# Tuning a nanobody against a bacterial thioesterase domain-containing protein

A methionine on a helix near the target's N terminus offered a greasy foothold beside a polar glutamine and glutamate. The target was a bacterial thioesterase domain-containing protein, and the binder was a 115-residue nanobody modelled against that helix and the nearby loops.

Target sequence: MTGLTREQTEEMKTSLFAPWVQDLNLTIEHAGADRAVVRMPFSERLTRVGGTVCGQAIMALADTSMVFLISGAFGEFRPMTTVTQTTSFMRAIAERDVIAEARLLKLGRTMAFGDVTIRADGEDAPAGHVSSTYAIIPQKG

Starting nanobody: QVQLQESGGGLVQAGGSLRLSCAASGSVTGLGIVTWYRQAPGKQREWVATMWKGGSTNYASSVEGRFTLSRDNAKNTVYLQMNSLKPEDTAVYYCNLIQKQKMYWGQGTQVTVSS

Nothing here was measured: the structures were computed, and every binding outcome was inferred from them. Each trial mutated the parent, meaning the best design up to that point. Numbering runs sequentially along each chain and follows no antibody scheme.

At the start, the nanobody's CDR2 lay against target Leu4, Gln8, Glu11 and Met12. CDR3 covered target Ser15, Leu16, Phe77 and Pro79, while the framework reached Glu76 and the target's C-terminal tail.

## Trial 1: W52R

W52R was predicted to underperform the parent by a wide margin. In CDR2, Trp52 had rested against target Leu4, Gln8, Glu11 and Met12, but with arginine there the nanobody could not be placed reliably. Although arginine might have paired with Glu11, a flexible, charged chain was probably a poor substitute for a broad ring over Met12.

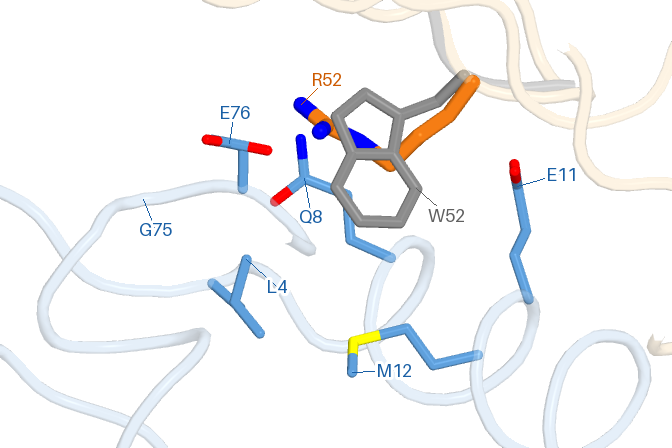
W52R overlaid on the parent's pose, with the old side chain in gray, the new one in orange and target residues, including Leu4, Gln8, Glu11 and Met12, in blue. Here and below, any dashes link polar atoms that lie close in one sampled model; the discussion ignores those that don't recur across predictions.

## Trial 2: W52L

The W52L change seemed to hurt predicted binding badly. No convincing complex emerged, even though leucine kept the position hydrophobic. This suggested that the patch around target Met12 needed more than grease, perhaps the reach and flat face of an aromatic ring.

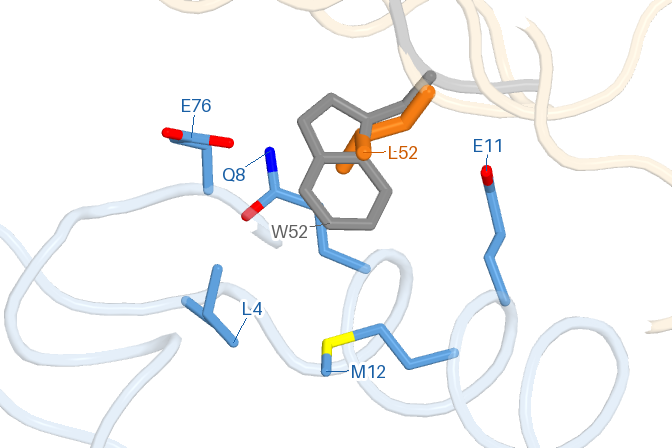
W52L overlaid on the parent's pose, near target Leu4, Gln8, Glu11 and Met12.

## Trial 3: T50S, W52M and S56N

In this binder, T50S, W52M and S56N together sharply reduced predicted binding. These CDR2 mutations removed the Trp52 ring, replaced the serine that hydrogen-bonded to target Gln8, and trimmed Thr50, which had only grazed target Glu76. The binding mode became uncertain. Losing the ring was a plausible cause, though the three effects could not be separated.

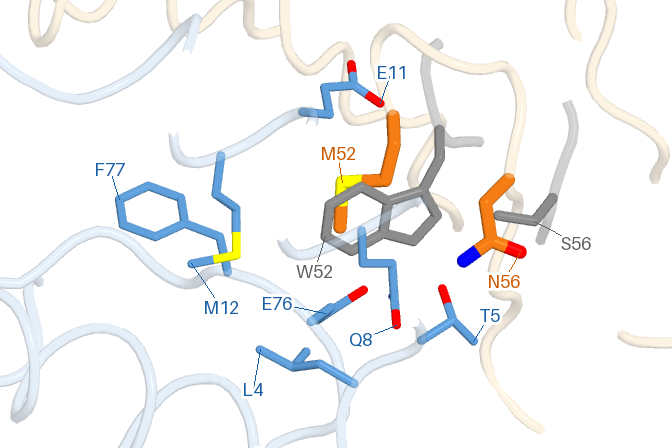
W52M and S56N beside target Leu4, Gln8, Glu11 and Met12.

## Trial 4: W52F, G54K and M103F

The set W52F, G54K and M103F outperformed the parent in the predictions and became the new parent. Phe52 kept an aromatic face on target Gln8, Glu11 and Met12, giving up Leu4. Lys54 preserved the backbone hydrogen bond to target Glu11 and added packing against Glu7 and Glu11, an acidic pair suited to its positive charge. In CDR3, Phe103 reached target Phe77 as well as Pro79.

Elsewhere, binder Asn58 gained a hydrogen bond to the backbone of target Gly75, binder Gln101 met target Leu16, and binder Trp105 lost its hydrogen bond to target Gln139. No single mutation could be credited.

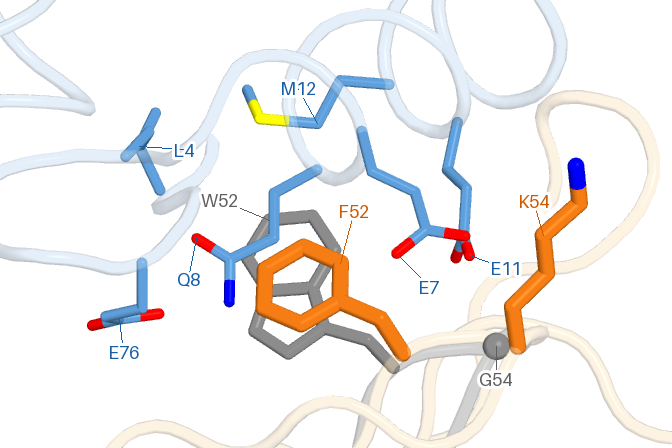
W52F and G54K with target Glu7, Gln8, Glu11 and Met12.

## Trial 5: F103W

The F103W change seemed to do little to predicted binding, so the parent kept Phe103. Tryptophan lay against target Phe77 and Pro79 just as phenylalanine had, and its larger ring found no new partner.

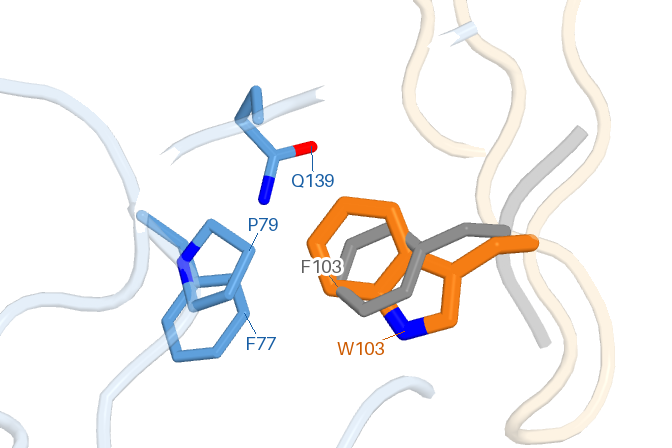
F103W near target Phe77, Pro79 and Gln139.

## Trial 6: K53P

In this binder, K53P boosted predicted binding and was carried forward. Lys53 in CDR2 had both touched target Glu11 and hydrogen-bonded to it through the backbone. Proline, which has no backbone NH, kept only the packing. Binder Ile33 gained contact with target Ser15, while binder Phe52 lost contact with Glu11.

These exchanges did not clearly explain the gain. Proline may have stiffened the loop in a shape that fitted the helix.

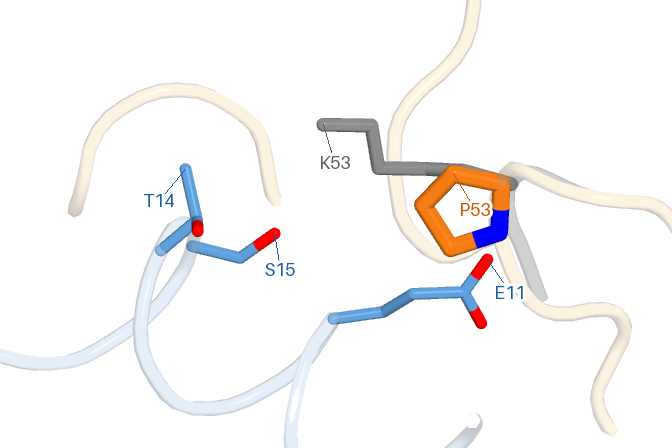
K53P beside target Glu11, Thr14 and Ser15.

## Trial 7: T57I and I98M

The pair T57I and I98M was predicted to underperform the parent and was dropped. Position 57 in CDR2 only brushed target Gln8 with either side chain, and Met98 in CDR3 met target Leu16 and Phe77 as isoleucine had. Binder Gln101, however, lost its packing against target Ser15. Branched isoleucine may have supported CDR3 better than flexible methionine, but T57I could also have contributed.

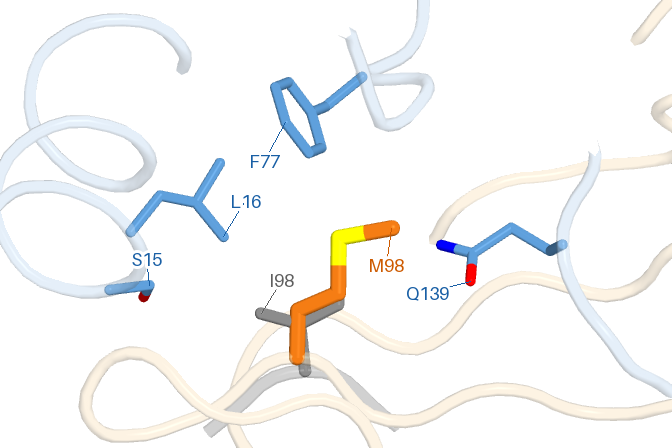
I98M among target Ser15, Leu16 and Phe77.

## Trial 8: I33V, P53E and I98L

The I33V, P53E and I98L changes seemed to do severe harm to predicted binding. In the parent, Ile33 of CDR1 had covered target Met12 and Ser15, Pro53 had touched target Glu11, and Ile98 had sat against target Leu16 and Phe77. The variant had no dependable placement. A glutamate beside Glu11 may have been repelled, and the other two mutations may have loosened the hydrophobic fit.

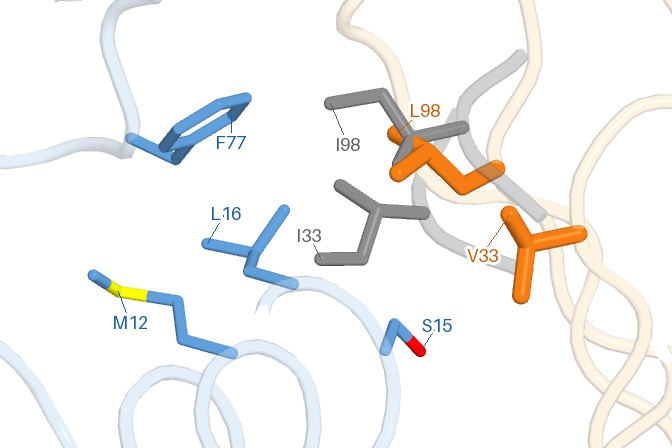
I98L and I33V with target Met12, Ser15, Leu16 and Phe77.

## Trial 9: I33T, F52Y and K100R

In this binder, I33T, F52Y and K100R greatly reduced expected binding, leaving no trustworthy complex. Lys100 in CDR3 had made only glancing contact with target Ser15, whereas Ile33 and Phe52 had both leaned on target Met12. Bringing two hydroxyl groups to that nonpolar contact was a possible cause, although none of the mutations was tested alone.

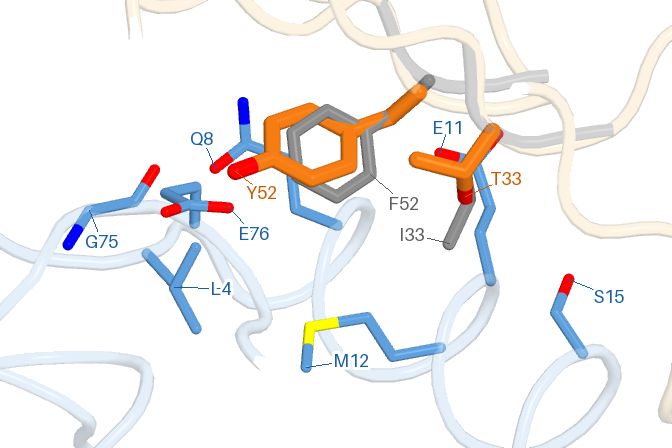
F52Y and I33T overlaid on the parent's pose, near target Gln8, Met12 and Ser15.

## Trial 10: P53L and K54R

The set P53L and K54R fell short of the parent in the predictions. Leu53 restored the backbone hydrogen bond to target Glu11, and Arg54 kept lysine's contacts while adding a salt bridge to target Glu7. Binder Ile33, however, lost the contact with target Ser15 that had arrived with proline. Loop shape may have mattered more here than extra polar bonds, which often contribute little when exposed to water.

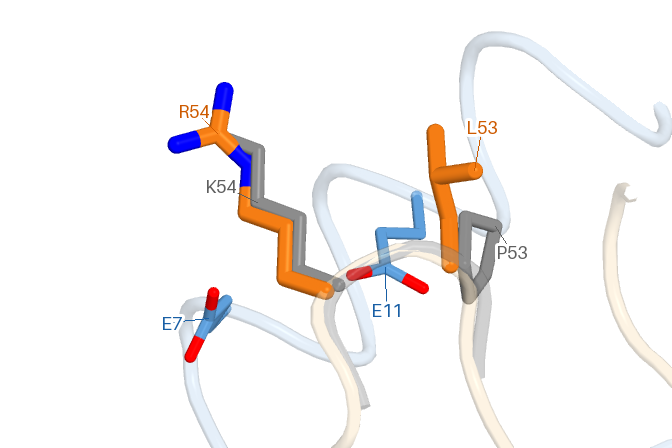
K54R and P53L beside target Glu7 and Glu11.

## Trial 11: F52W and T57G

The F52W and T57G changes seemed to weaken modelled binding drastically, and the nanobody's position became uncertain. Phe52 had covered target Gln8 and Met12, while Thr57 had scarcely reached Gln8. Since the starting design had accommodated tryptophan, ring size alone was an unlikely explanation. Glycine may have made CDR2 too flexible, or the loop carrying Pro53 and Lys54 may no longer have suited the larger ring.

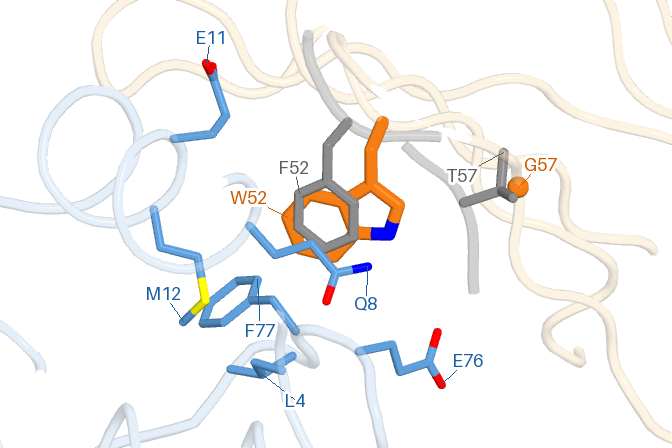
F52W and T57G with target Leu4, Gln8, Glu11 and Met12.

## Trial 12: I33F and F52G

In this binder, I33F and F52G cut predicted binding steeply. Both parent residues had contacted target Met12, and no credible arrangement was found without them. A new ring at position 33 apparently could not replace the one removed from 52, and it may have caused crowding of its own.

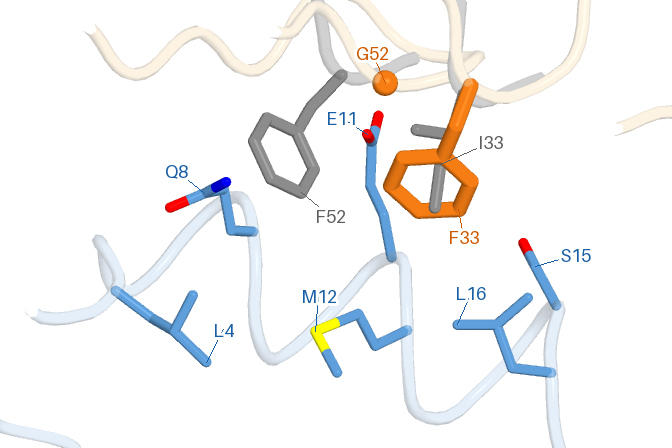
I33F and F52G around target Gln8, Met12, Ser15 and Leu16.

## Trial 13: S56L

S56L was predicted to fall far below the parent. Ser56 in CDR2 had hydrogen-bonded to target Gln8, and this mutation alone left the complex poorly defined. Leucine's side chain could not make that bond and needed more room, so either lost polarity or added bulk may have been responsible.

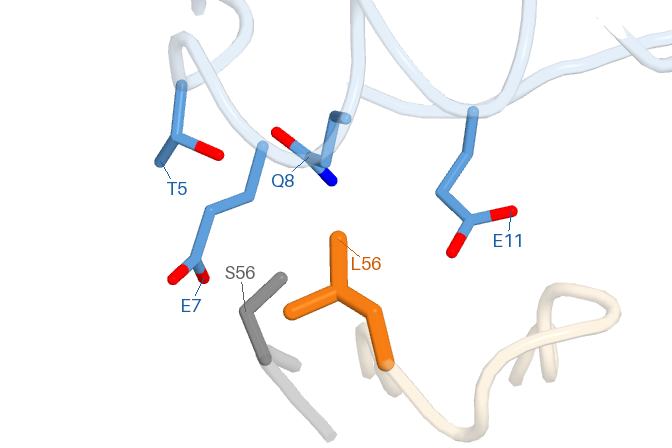
S56L near target Thr5, Glu7, Gln8 and Glu11.

## Trial 14: F103I

The F103I change seemed to leave predicted binding about the same and was not adopted. Ile103 still met target Pro79 but no longer reached Phe77, and binder Gln101 lost its packing against target Ser15 and Leu16. Together with F103W, this suggested that position 103 tolerated hydrophobic side chains of quite different shapes.

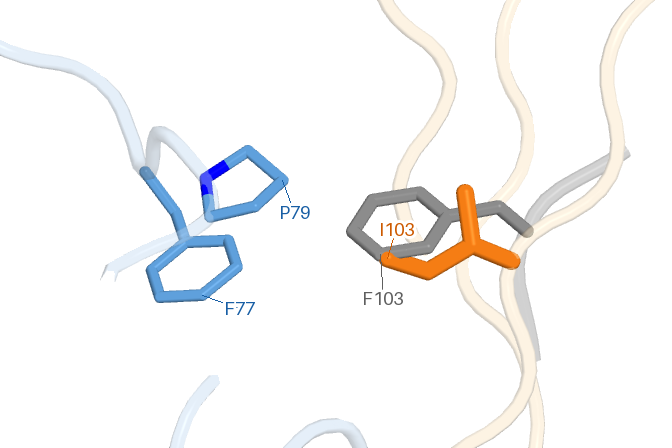
F103I beside target Phe77 and Pro79.

## Trial 15: Q101R and F103M

In this binder, Q101R and F103M boosted predicted binding, and both were kept. Gln101 in CDR3 had hydrogen-bonded to the backbone of target Thr14 and Phe17 and rested against Ser15 and Leu16. Arg101 gave up those two bonds, retained the backbone-to-backbone bond with Ser15, and lay along target Leu16, Phe17 and Pro19. Met103, a return to the starting residue, kept target Pro79 but lost Phe77.

Arginine's long chain and flat tip could plausibly cover this nonpolar stretch better than glutamine. The tolerance of position 103 fitted that reading, but Q101R was never tried alone.

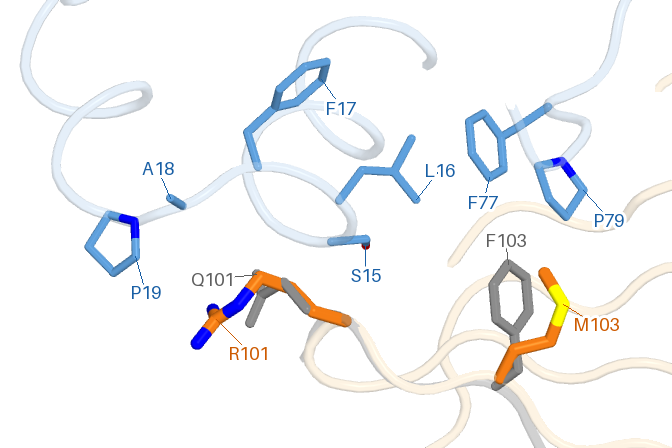
Q101R and F103M with target Ser15, Leu16, Phe17, Pro19, Phe77 and Pro79.

## The final design

The best design came from trial 15 and was predicted to bind far better than the starting nanobody. It carried W52F, K53P, G54K and Q101R.

Final nanobody: QVQLQESGGGLVQAGGSLRLSCAASGSVTGLGIVTWYRQAPGKQREWVATMFPKGSTNYASSVEGRFTLSRDNAKNTVYLQMNSLKPEDTAVYYCNLIQKRKMYWGQGTQVTVSS

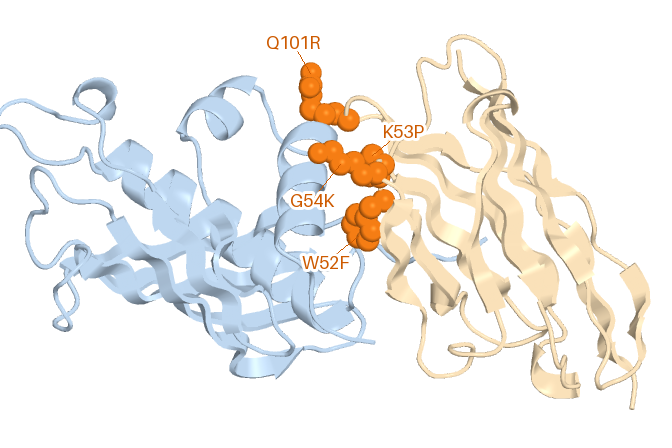
The whole final complex, with the target in pale blue, the binder in pale orange and the side chains that differ from the start as orange spheres.

## What this target wanted from a binder

On the target's helix, the predictions favored an aromatic ring at binder position 52, with phenylalanine sharing target Met12 with binder Ile33 in the best design. They also favored proline at 53 and a small hydrogen-bonding serine at 56, facing target Gln8. Binder Lys54 suited the acidic Glu7 and Glu11 of the target, though its contribution was never isolated.

In CDR3, the favored combination put Ile98 against target Leu16 and Phe77, Arg101 along target Leu16, Phe17 and Pro19, and a hydrophobic residue at 103 over target Pro79. The unmutated framework completed the modelled interface, with Tyr37 and Trp47 at target Glu76, and Arg45 and Trp105 at target Gln139.

The predictions argued most directly against arginine or leucine at 52 and leucine at 56. Every combination that replaced binder Ile33, Pro53, Thr57 or Ile98 also fared worse, although the blame could not be assigned to single mutations. Overall, close packing and a well-shaped CDR2 appeared to count for more than additional polar bonds.